The target is a DUF503 domain-containing protein from Proteinivoraceae. Its site combines a helix face, neighboring strands and nearby loops, mixing glutamates with hydrophobic side chains.

Target sequence: MKILYIELTIHIFECDNLKRKRNIANSMAAKLKNKFNVSVAQKHDKLLNSFILGLAMVSTEYKLLIKHKEIILNFLEQLEYPIEIVEIHSEII

Starting nanobody sequence: QVQLVETGGGLVQAGGSLRLSCAASGNSISNYSMGWYRQAPGKQRELVAAIYRRGYIKYADSVQGRFTISRDNAKNAVYLQMNSLTPEDTAVYFCNAAPPYGRLGDDSESYWGQGTQVTVSS

Predicted starting complex, target first:
Amino acid sequence: MKILYIELTIHIFECDNLKRKRNIANSMAAKLKNKFNVSVAQKHDKLLNSFILGLAMVSTEYKLLIKHKEIILNFLEQLEYPIEIVEIHSEII
Amino acid sequence: QVQLVETGGGLVQAGGSLRLSCAASGNSISNYSMGWYRQAPGKQRELVAAIYRRGYIKYADSVQGRFTISRDNAKNAVYLQMNSLTPEDTAVYFCNAAPPYGRLGDDSESYWGQGTQVTVSS
């Protein structure tokens, strides 16, 4: 069994309140869970316009996990949120 | 593959200005995140400024308000305008380019230029 872990630091353009930040983060998490067989978690700090999104996918097939890193990131970009992915950390464990 | 060439370094008196240019070839950088890093003798390479694919810009605290990063996708180039220079800005400055979903500043996921020397005399 192998696990793909992806951690994203996300900046939201022109976001000045925590409710809007959490609404965007919750929407992203829900769409990821609807499209992929993934577990999704969020880490929030006091910043009004930044949060961390963590996601994990398990598979018996290592090559499937490698392929899904790019597929997931492309999916997020196509959703047209006003975001910048500022940091990407990924690992297959 | 992307190849990066930095120009515009040199010797300048404290309080002066320099403009660094980073010309990219081999691929378009329009979808890349771009950064300027610097390394002074005996120190680790540090981020100076980054401009991300969708326009988010980040500066090191030590240069905030004095330096400006910009990009010109038509010329396939990135610039660093450096104002109010101090001797502490003396370093080799490196251009860095990360393709989509690559980590800026990472030796395996990004491309480095050869660097250009900036020397600020007091």

Every complex here is a computed model, and every binding outcome is a prediction drawn from it rather than a measurement. Numbering runs sequentially along each chain.

Initially, the binder's CDR2, from Tyr52 to Tyr56, lies along the target strand around Glu84 and reaches Glu77 on the helix. CDR3 meets target Leu73, Asn74 and Glu87. Each round edits the baseline, the best design so far.

Problem: What happens when binder Arg54, in CDR2, changes to Ile?

Solution: The variant ranks far lower. Arginine forms a salt bridge with target Glu77 and hydrogen bonds to the backbone of Glu77, Tyr81 and Ile83. Isoleucine's branched hydrocarbon can do neither, which may explain why the model finds no reliable placement.

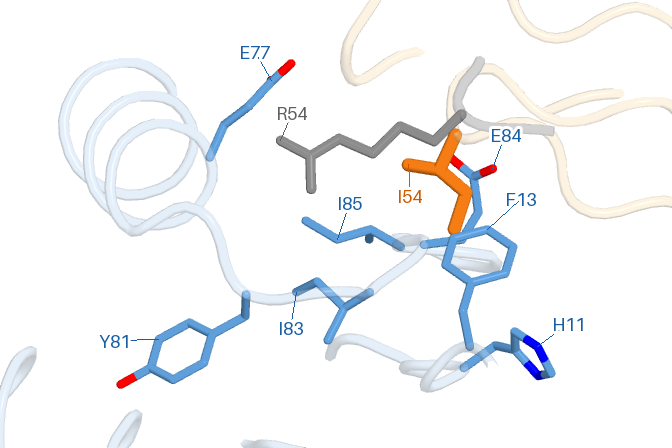
Arg54 to Ile is overlaid on the earlier pose near target Glu77, Tyr81 and Ile83, with the old side chain gray, the new orange and target residues blue. The close-ups each come from a single predicted structure, whose polar contacts are dashed; some don't hold up in repeat predictions, and the text doesn't count them.

Problem: How does the binder fare with Pro100 to Val, in CDR3?

Solution: It ranks higher, and Val100 joins the baseline. Proline has no lasting contact, whereas valine rests against target Asn74 and Glu77. Binder Tyr52 gains a hydrogen bond to the Val86 backbone and binder Arg53 settles against Glu77, although binder Tyr101 leaves Asn74. Both loops seem to seat better overall.

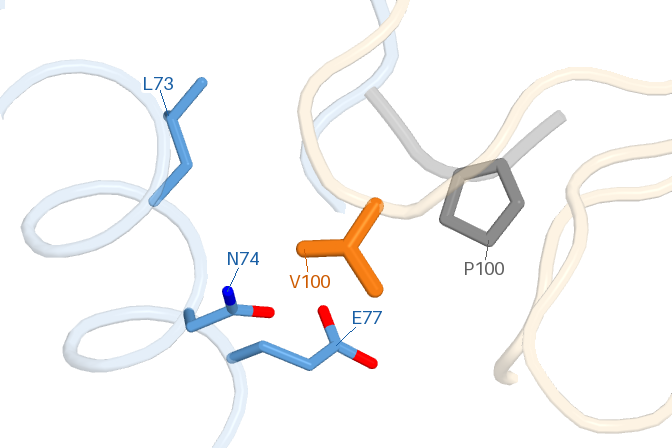
Pro100 to Val appears beside target Leu73, Asn74 and Glu77.

Problem: What if binder Arg53 to Ser, in CDR2, accompanies Arg103 to Leu, in CDR3?

Solution: The calculation strongly disfavors the pair. The arginines' salt bridges, to target Glu77 and Glu87 respectively, become impossible, and no dependable pose emerges. This round cannot apportion the loss between the edits.

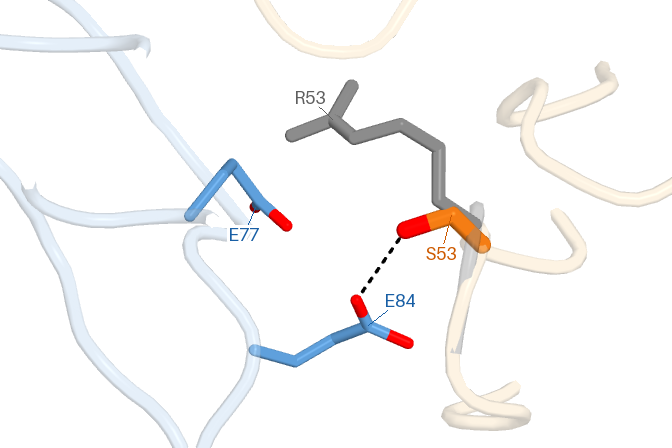
Arg53 to Ser is shown with target Glu77 and Glu84.

Problem: What does binder Tyr101 to Phe do in CDR3?

Solution: It underperforms in silico. Tyrosine lies against target Glu70 and Leu73. Without the hydroxyl, the ring keeps Leu73 but trades Glu70 for Asn74 and Ile88, while other binder contacts with Glu77 and Tyr81 lapse. The ring's polar tip may help position it.

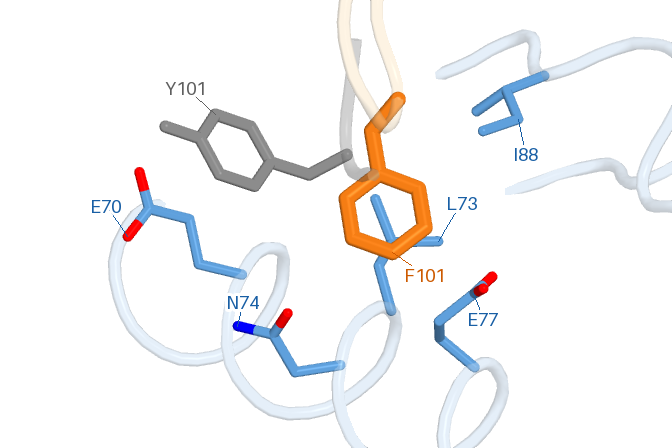
Tyr101 to Phe sits among target Glu70, Leu73, Asn74 and Ile88.

Problem: Where does binder Glu109 to Phe, further along CDR3, leave the design?

Solution: It ranks far below the baseline. Glutamate pairs with the positive charge of target Lys69 on the helix. A neutral ring cannot form that salt bridge, a plausible reason the binder's placement becomes uncertain.

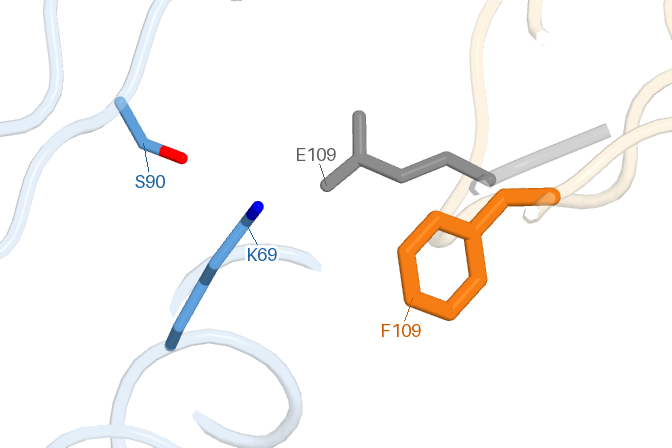
Glu109 to Phe is drawn near target Lys69 and Ser90.

Problem: What follows from binder Arg103 to His?

Solution: The edit is heavily disfavored by the calculation. Arginine spans a target strand, pairing with Glu87, leaning on Ile88 and hydrogen bonding to His89. The shorter histidine only grazes Ile88, and binder Tyr101 loses target Leu73, suggesting that CDR3 loosens.

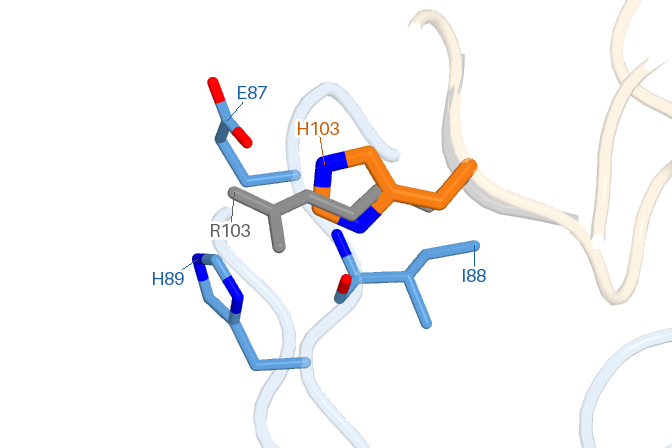
Arg103 to His faces target Glu87, Ile88 and His89.

Problem: How do binder Tyr56 to Ser, in CDR2, and Tyr101 to Ala fare together?

Solution: They rank far lower. Tyr56 covers target His11, Phe13, Glu84 and Val86, while Tyr101 covers Glu70 and Leu73. Small side chains probably leave both patches exposed, but the variant has no trustworthy pose and neither edit is isolated.

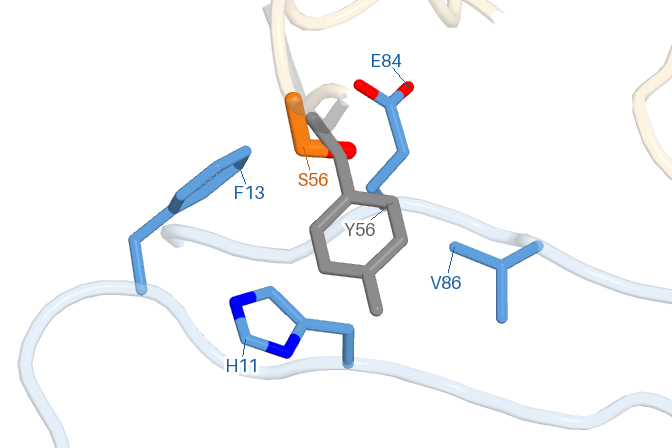
Tyr56 to Ser is overlaid on the earlier pose beside target His11, Phe13, Glu84 and Val86.

Problem: What comes of binder Arg53 to Tyr?

Solution: This variant underperforms badly in silico. Arginine both lies against target Glu77 and complements its charge. Tyrosine offers bulk without charge, and the model cannot place the binder convincingly, which points to the salt bridge as important.

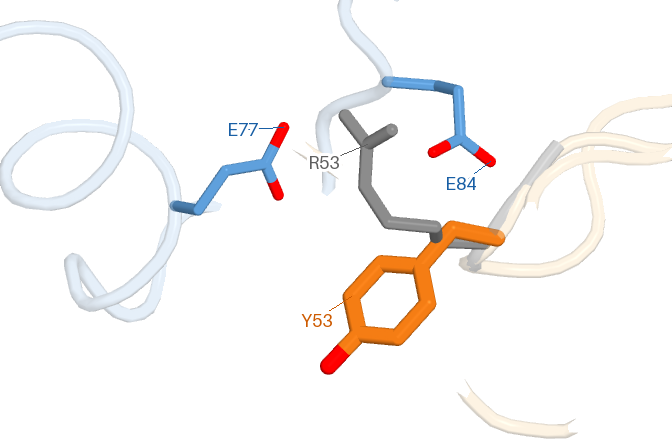
Arg53 to Tyr appears with target Glu77 and Glu84.

Problem: What does a charge reversal, binder Arg103 to Asp, bring?

Solution: The ranking is essentially unchanged, and the baseline keeps arginine. Aspartate gives up target Glu87 and His89 but stays against Ile88 and hydrogen bonds to its backbone. Considering histidine's result, a firm hold on Ile88 seems to matter more than positive charge.

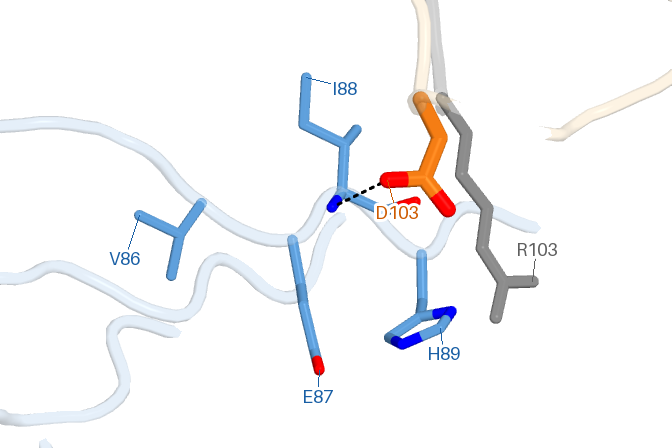
Arg103 to Asp lies alongside target Glu87, Ile88 and His89.

Problem: What happens with binder Gly55 to Ser, in CDR2, plus Tyr101 to His?

Solution: The combination ranks lower. Position 55 retains its backbone hydrogen bond to target Glu84, and histidine meets Glu70 and Leu73 as tyrosine does. The contacts do not explain the drop, and either edit could be responsible.

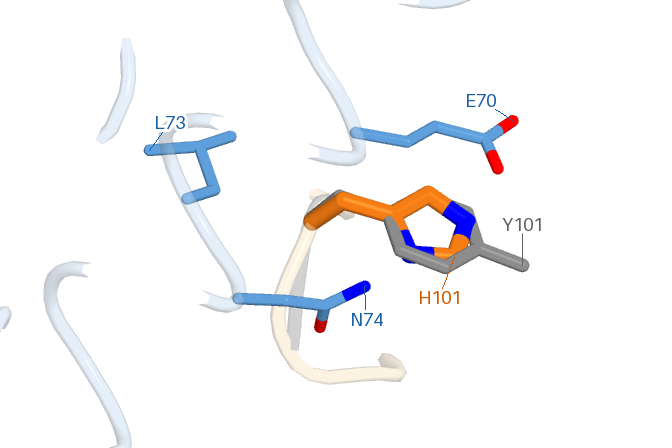
Tyr101 to His is shown against target Glu70, Leu73 and Asn74.

Problem: What about binder Tyr101 to Trp with Arg103 to Gln?

Solution: The calculation favors the pair, and both enter the baseline. Tryptophan keeps target Glu70 and Leu73, perhaps covering them more fully with its larger ring. Glutamine stays against Ile88, exchanging the Glu87 and His89 contacts for a hydrogen bond to the Ile88 backbone. Neither edit can be credited alone.

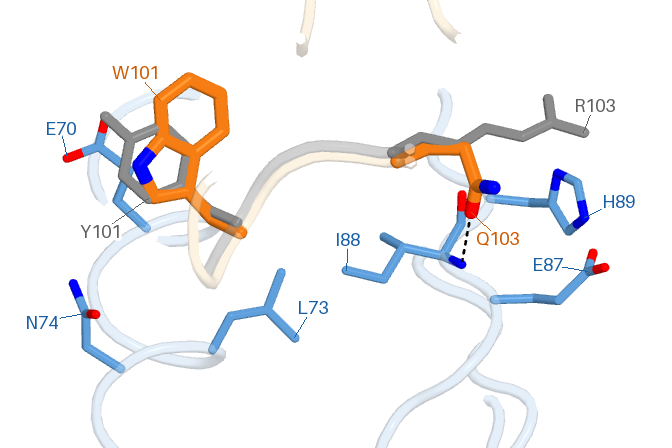
Tyr101 to Trp and Arg103 to Gln appear with target Glu70, Leu73, Glu87 and Ile88.

Problem: How does the binder respond to Arg53 to Leu with Glu109 to Gln?

Solution: It ranks much lower. Leucine makes a backbone hydrogen bond to target Glu84 but loses Glu77, and glutamine turns the Lys69 salt bridge into a hydrogen bond. Lost charge pairing is the likely cause, though each edit's share is unknown.

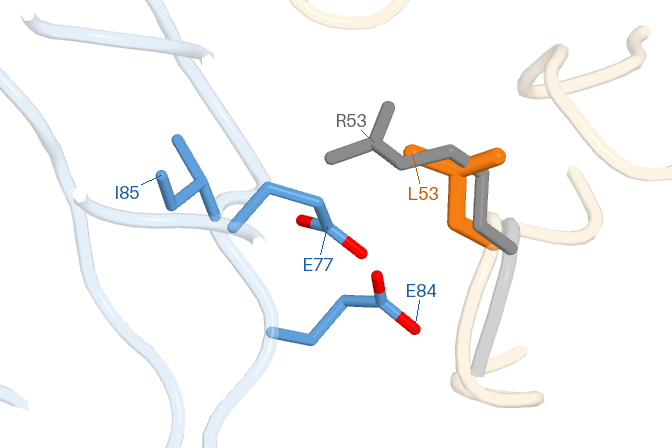
Arg53 to Leu is drawn with target Glu77, Glu84 and Ile85.

Problem: What does binder Val100 to Pro do in the present baseline?

Solution: The reversion is disfavored by the calculation. Valine now touches target Leu73 and Glu77, while proline reaches only Glu77. Hydrophobic contact with the helix plausibly contributes to valine's advantage.

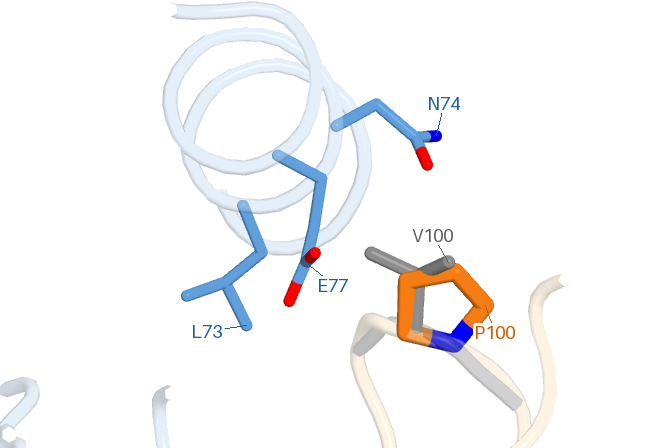
Val100 to Pro sits beside target Leu73, Asn74 and Glu77.

Problem: Where does binder Arg53 to Phe rank?

Solution: It ranks far lower. Phenylalanine still rests on target Glu77 and makes a backbone hydrogen bond to Glu84, but the salt bridge disappears, as does binder Arg54's bond to the Ile83 backbone. Packing apparently cannot replace charge here.

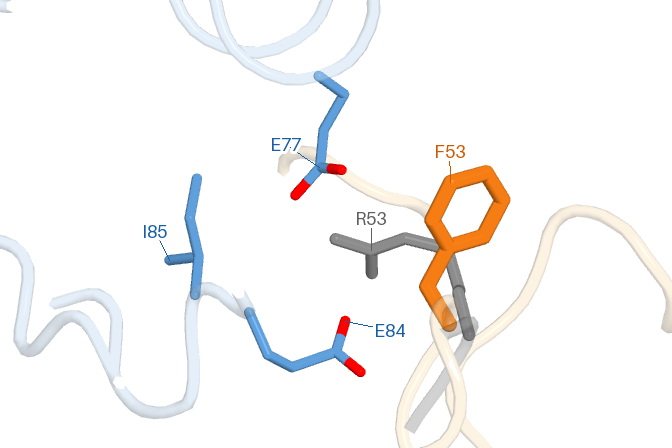
Arg53 to Phe is seen near target Glu77, Glu84 and Ile85.

Problem: What results from binder Tyr52 to Val, in CDR2?

Solution: The design underperforms by a wide margin in silico. Tyrosine lies across target Glu84 and Val86 and hydrogen bonds to the Val86 backbone. Valine is probably too short to cover this strand, and no reliable complex emerges.

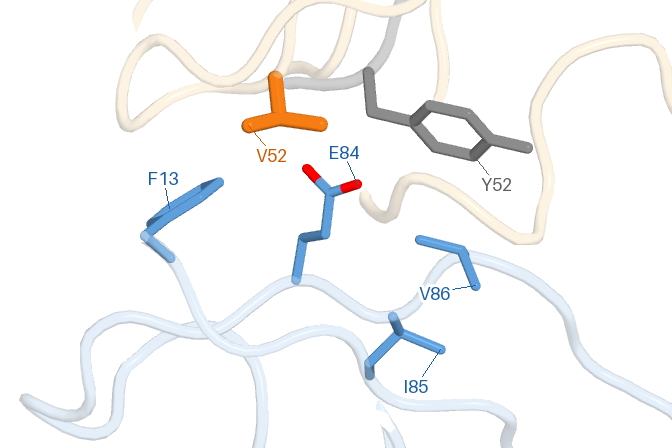
Tyr52 to Val is shown with target Phe13, Glu84 and Val86.

Problem: How does binder Trp101 to Leu compare?

Solution: The calculation strongly disfavors it. Leucine retains target Leu73 but exchanges Glu70 for Asn74, and binder Arg54 loses its bond to the Tyr81 backbone. This echoes phenylalanine at 101, suggesting that hydrophobicity alone is insufficient.

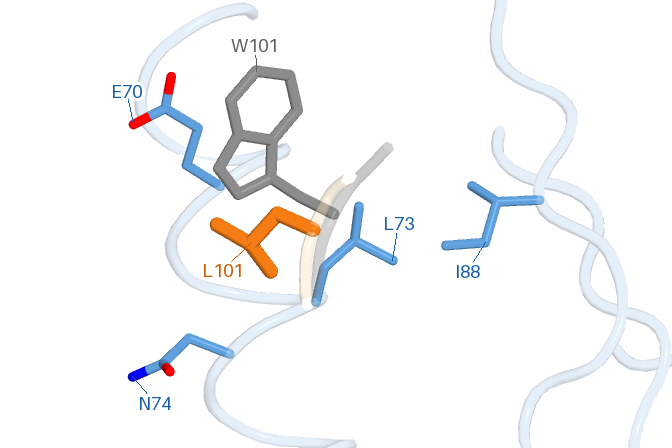
Trp101 to Leu appears among target Glu70, Leu73, Asn74 and Ile88.

Problem: What is the effect of binder Arg54 to Lys?

Solution: It outperforms the baseline in silico and is carried forward. Lysine preserves the packing against target Phe13 and Glu84, the hydrogen bond to the Glu77 backbone and its own backbone bond to Glu84. The Glu77 salt bridge and the bonds to Tyr81 and Ile83 vanish, so the contacts do not explain the gain. Unlike isoleucine, lysine remains a long, positive hydrogen bond donor, which may be what this spot needs.

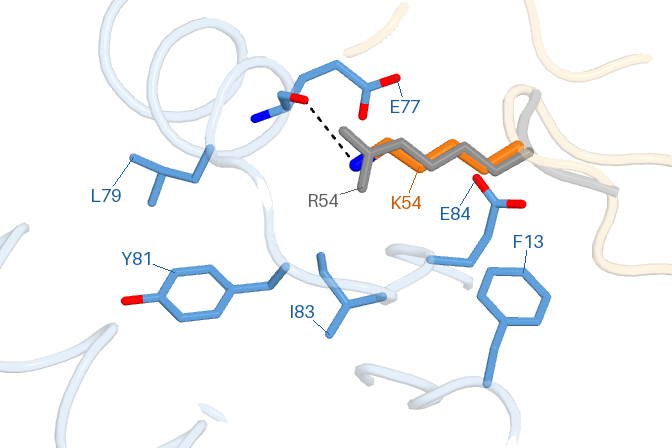
Arg54 to Lys is drawn among target Phe13, Glu77, Tyr81, Ile83 and Glu84.

Problem: What happens with binder Tyr52 to Phe?

Solution: It ranks about level, so the baseline keeps tyrosine. The ring still covers target Glu84 and Val86, although the bond to the Val86 backbone goes, along with binder Lys54's bond to the Glu77 backbone. Set beside valine's result, this suggests the ring matters more than its hydroxyl.

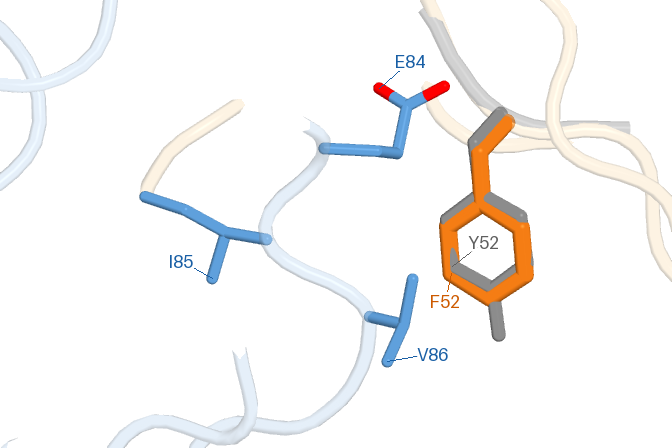
Tyr52 to Phe lies beside target Glu84, Ile85 and Val86.

The best design overall carries Arg54 to Lys, Pro100 to Val, Tyr101 to Trp and Arg103 to Gln. It ranks far higher than the start, and its interface is predicted with confidence.

Final nanobody sequence: QVQLVETGGGLVQAGGSLRLSCAASGNSISNYSMGWYRQAPGKQRELVAAIYRKGYIKYADSVQGRFTISRDNAKNAVYLQMNSLTPEDTAVYFCNAAPVWGQLGDDSESYWGQGTQVTVSS

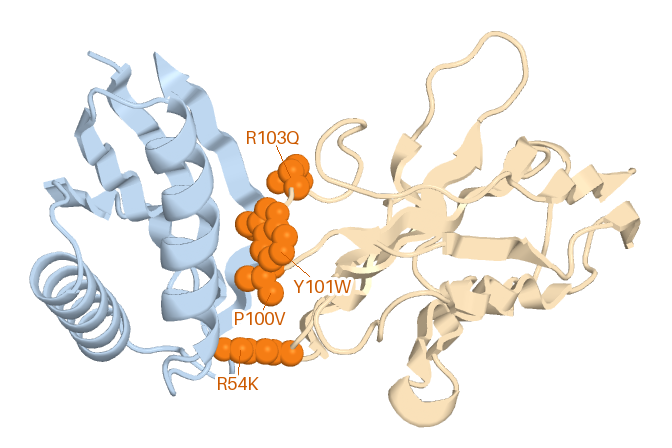
The whole final complex shows the target in pale blue, the binder in pale orange and the side chains that differ from the start as orange spheres.

What, then, does this target want from a binder? In CDR2, the predictions favor a backbone that hydrogen bonds to target Glu84, an aromatic ring at 52 over Glu84 and Val86, arginine at 53 paired with Glu77, and a long, positive side chain at 54, preferably lysine. Binder Gly55 and Tyr56 also look worth keeping, though they are changed only alongside other edits.

In CDR3, the predictions favor valine at 100 against the helix and a large ring with a polar group at 101, tryptophan or tyrosine, over target Glu70 and Leu73. They also favor a polar side chain at 103 that holds target Ile88, whatever its charge, and glutamate at 109 opposite target Lys69. They argue against neutral residues at 53 or 109, branched hydrocarbons at 52 or 54, proline at 100, leucine or phenylalanine at 101, and histidine at 103.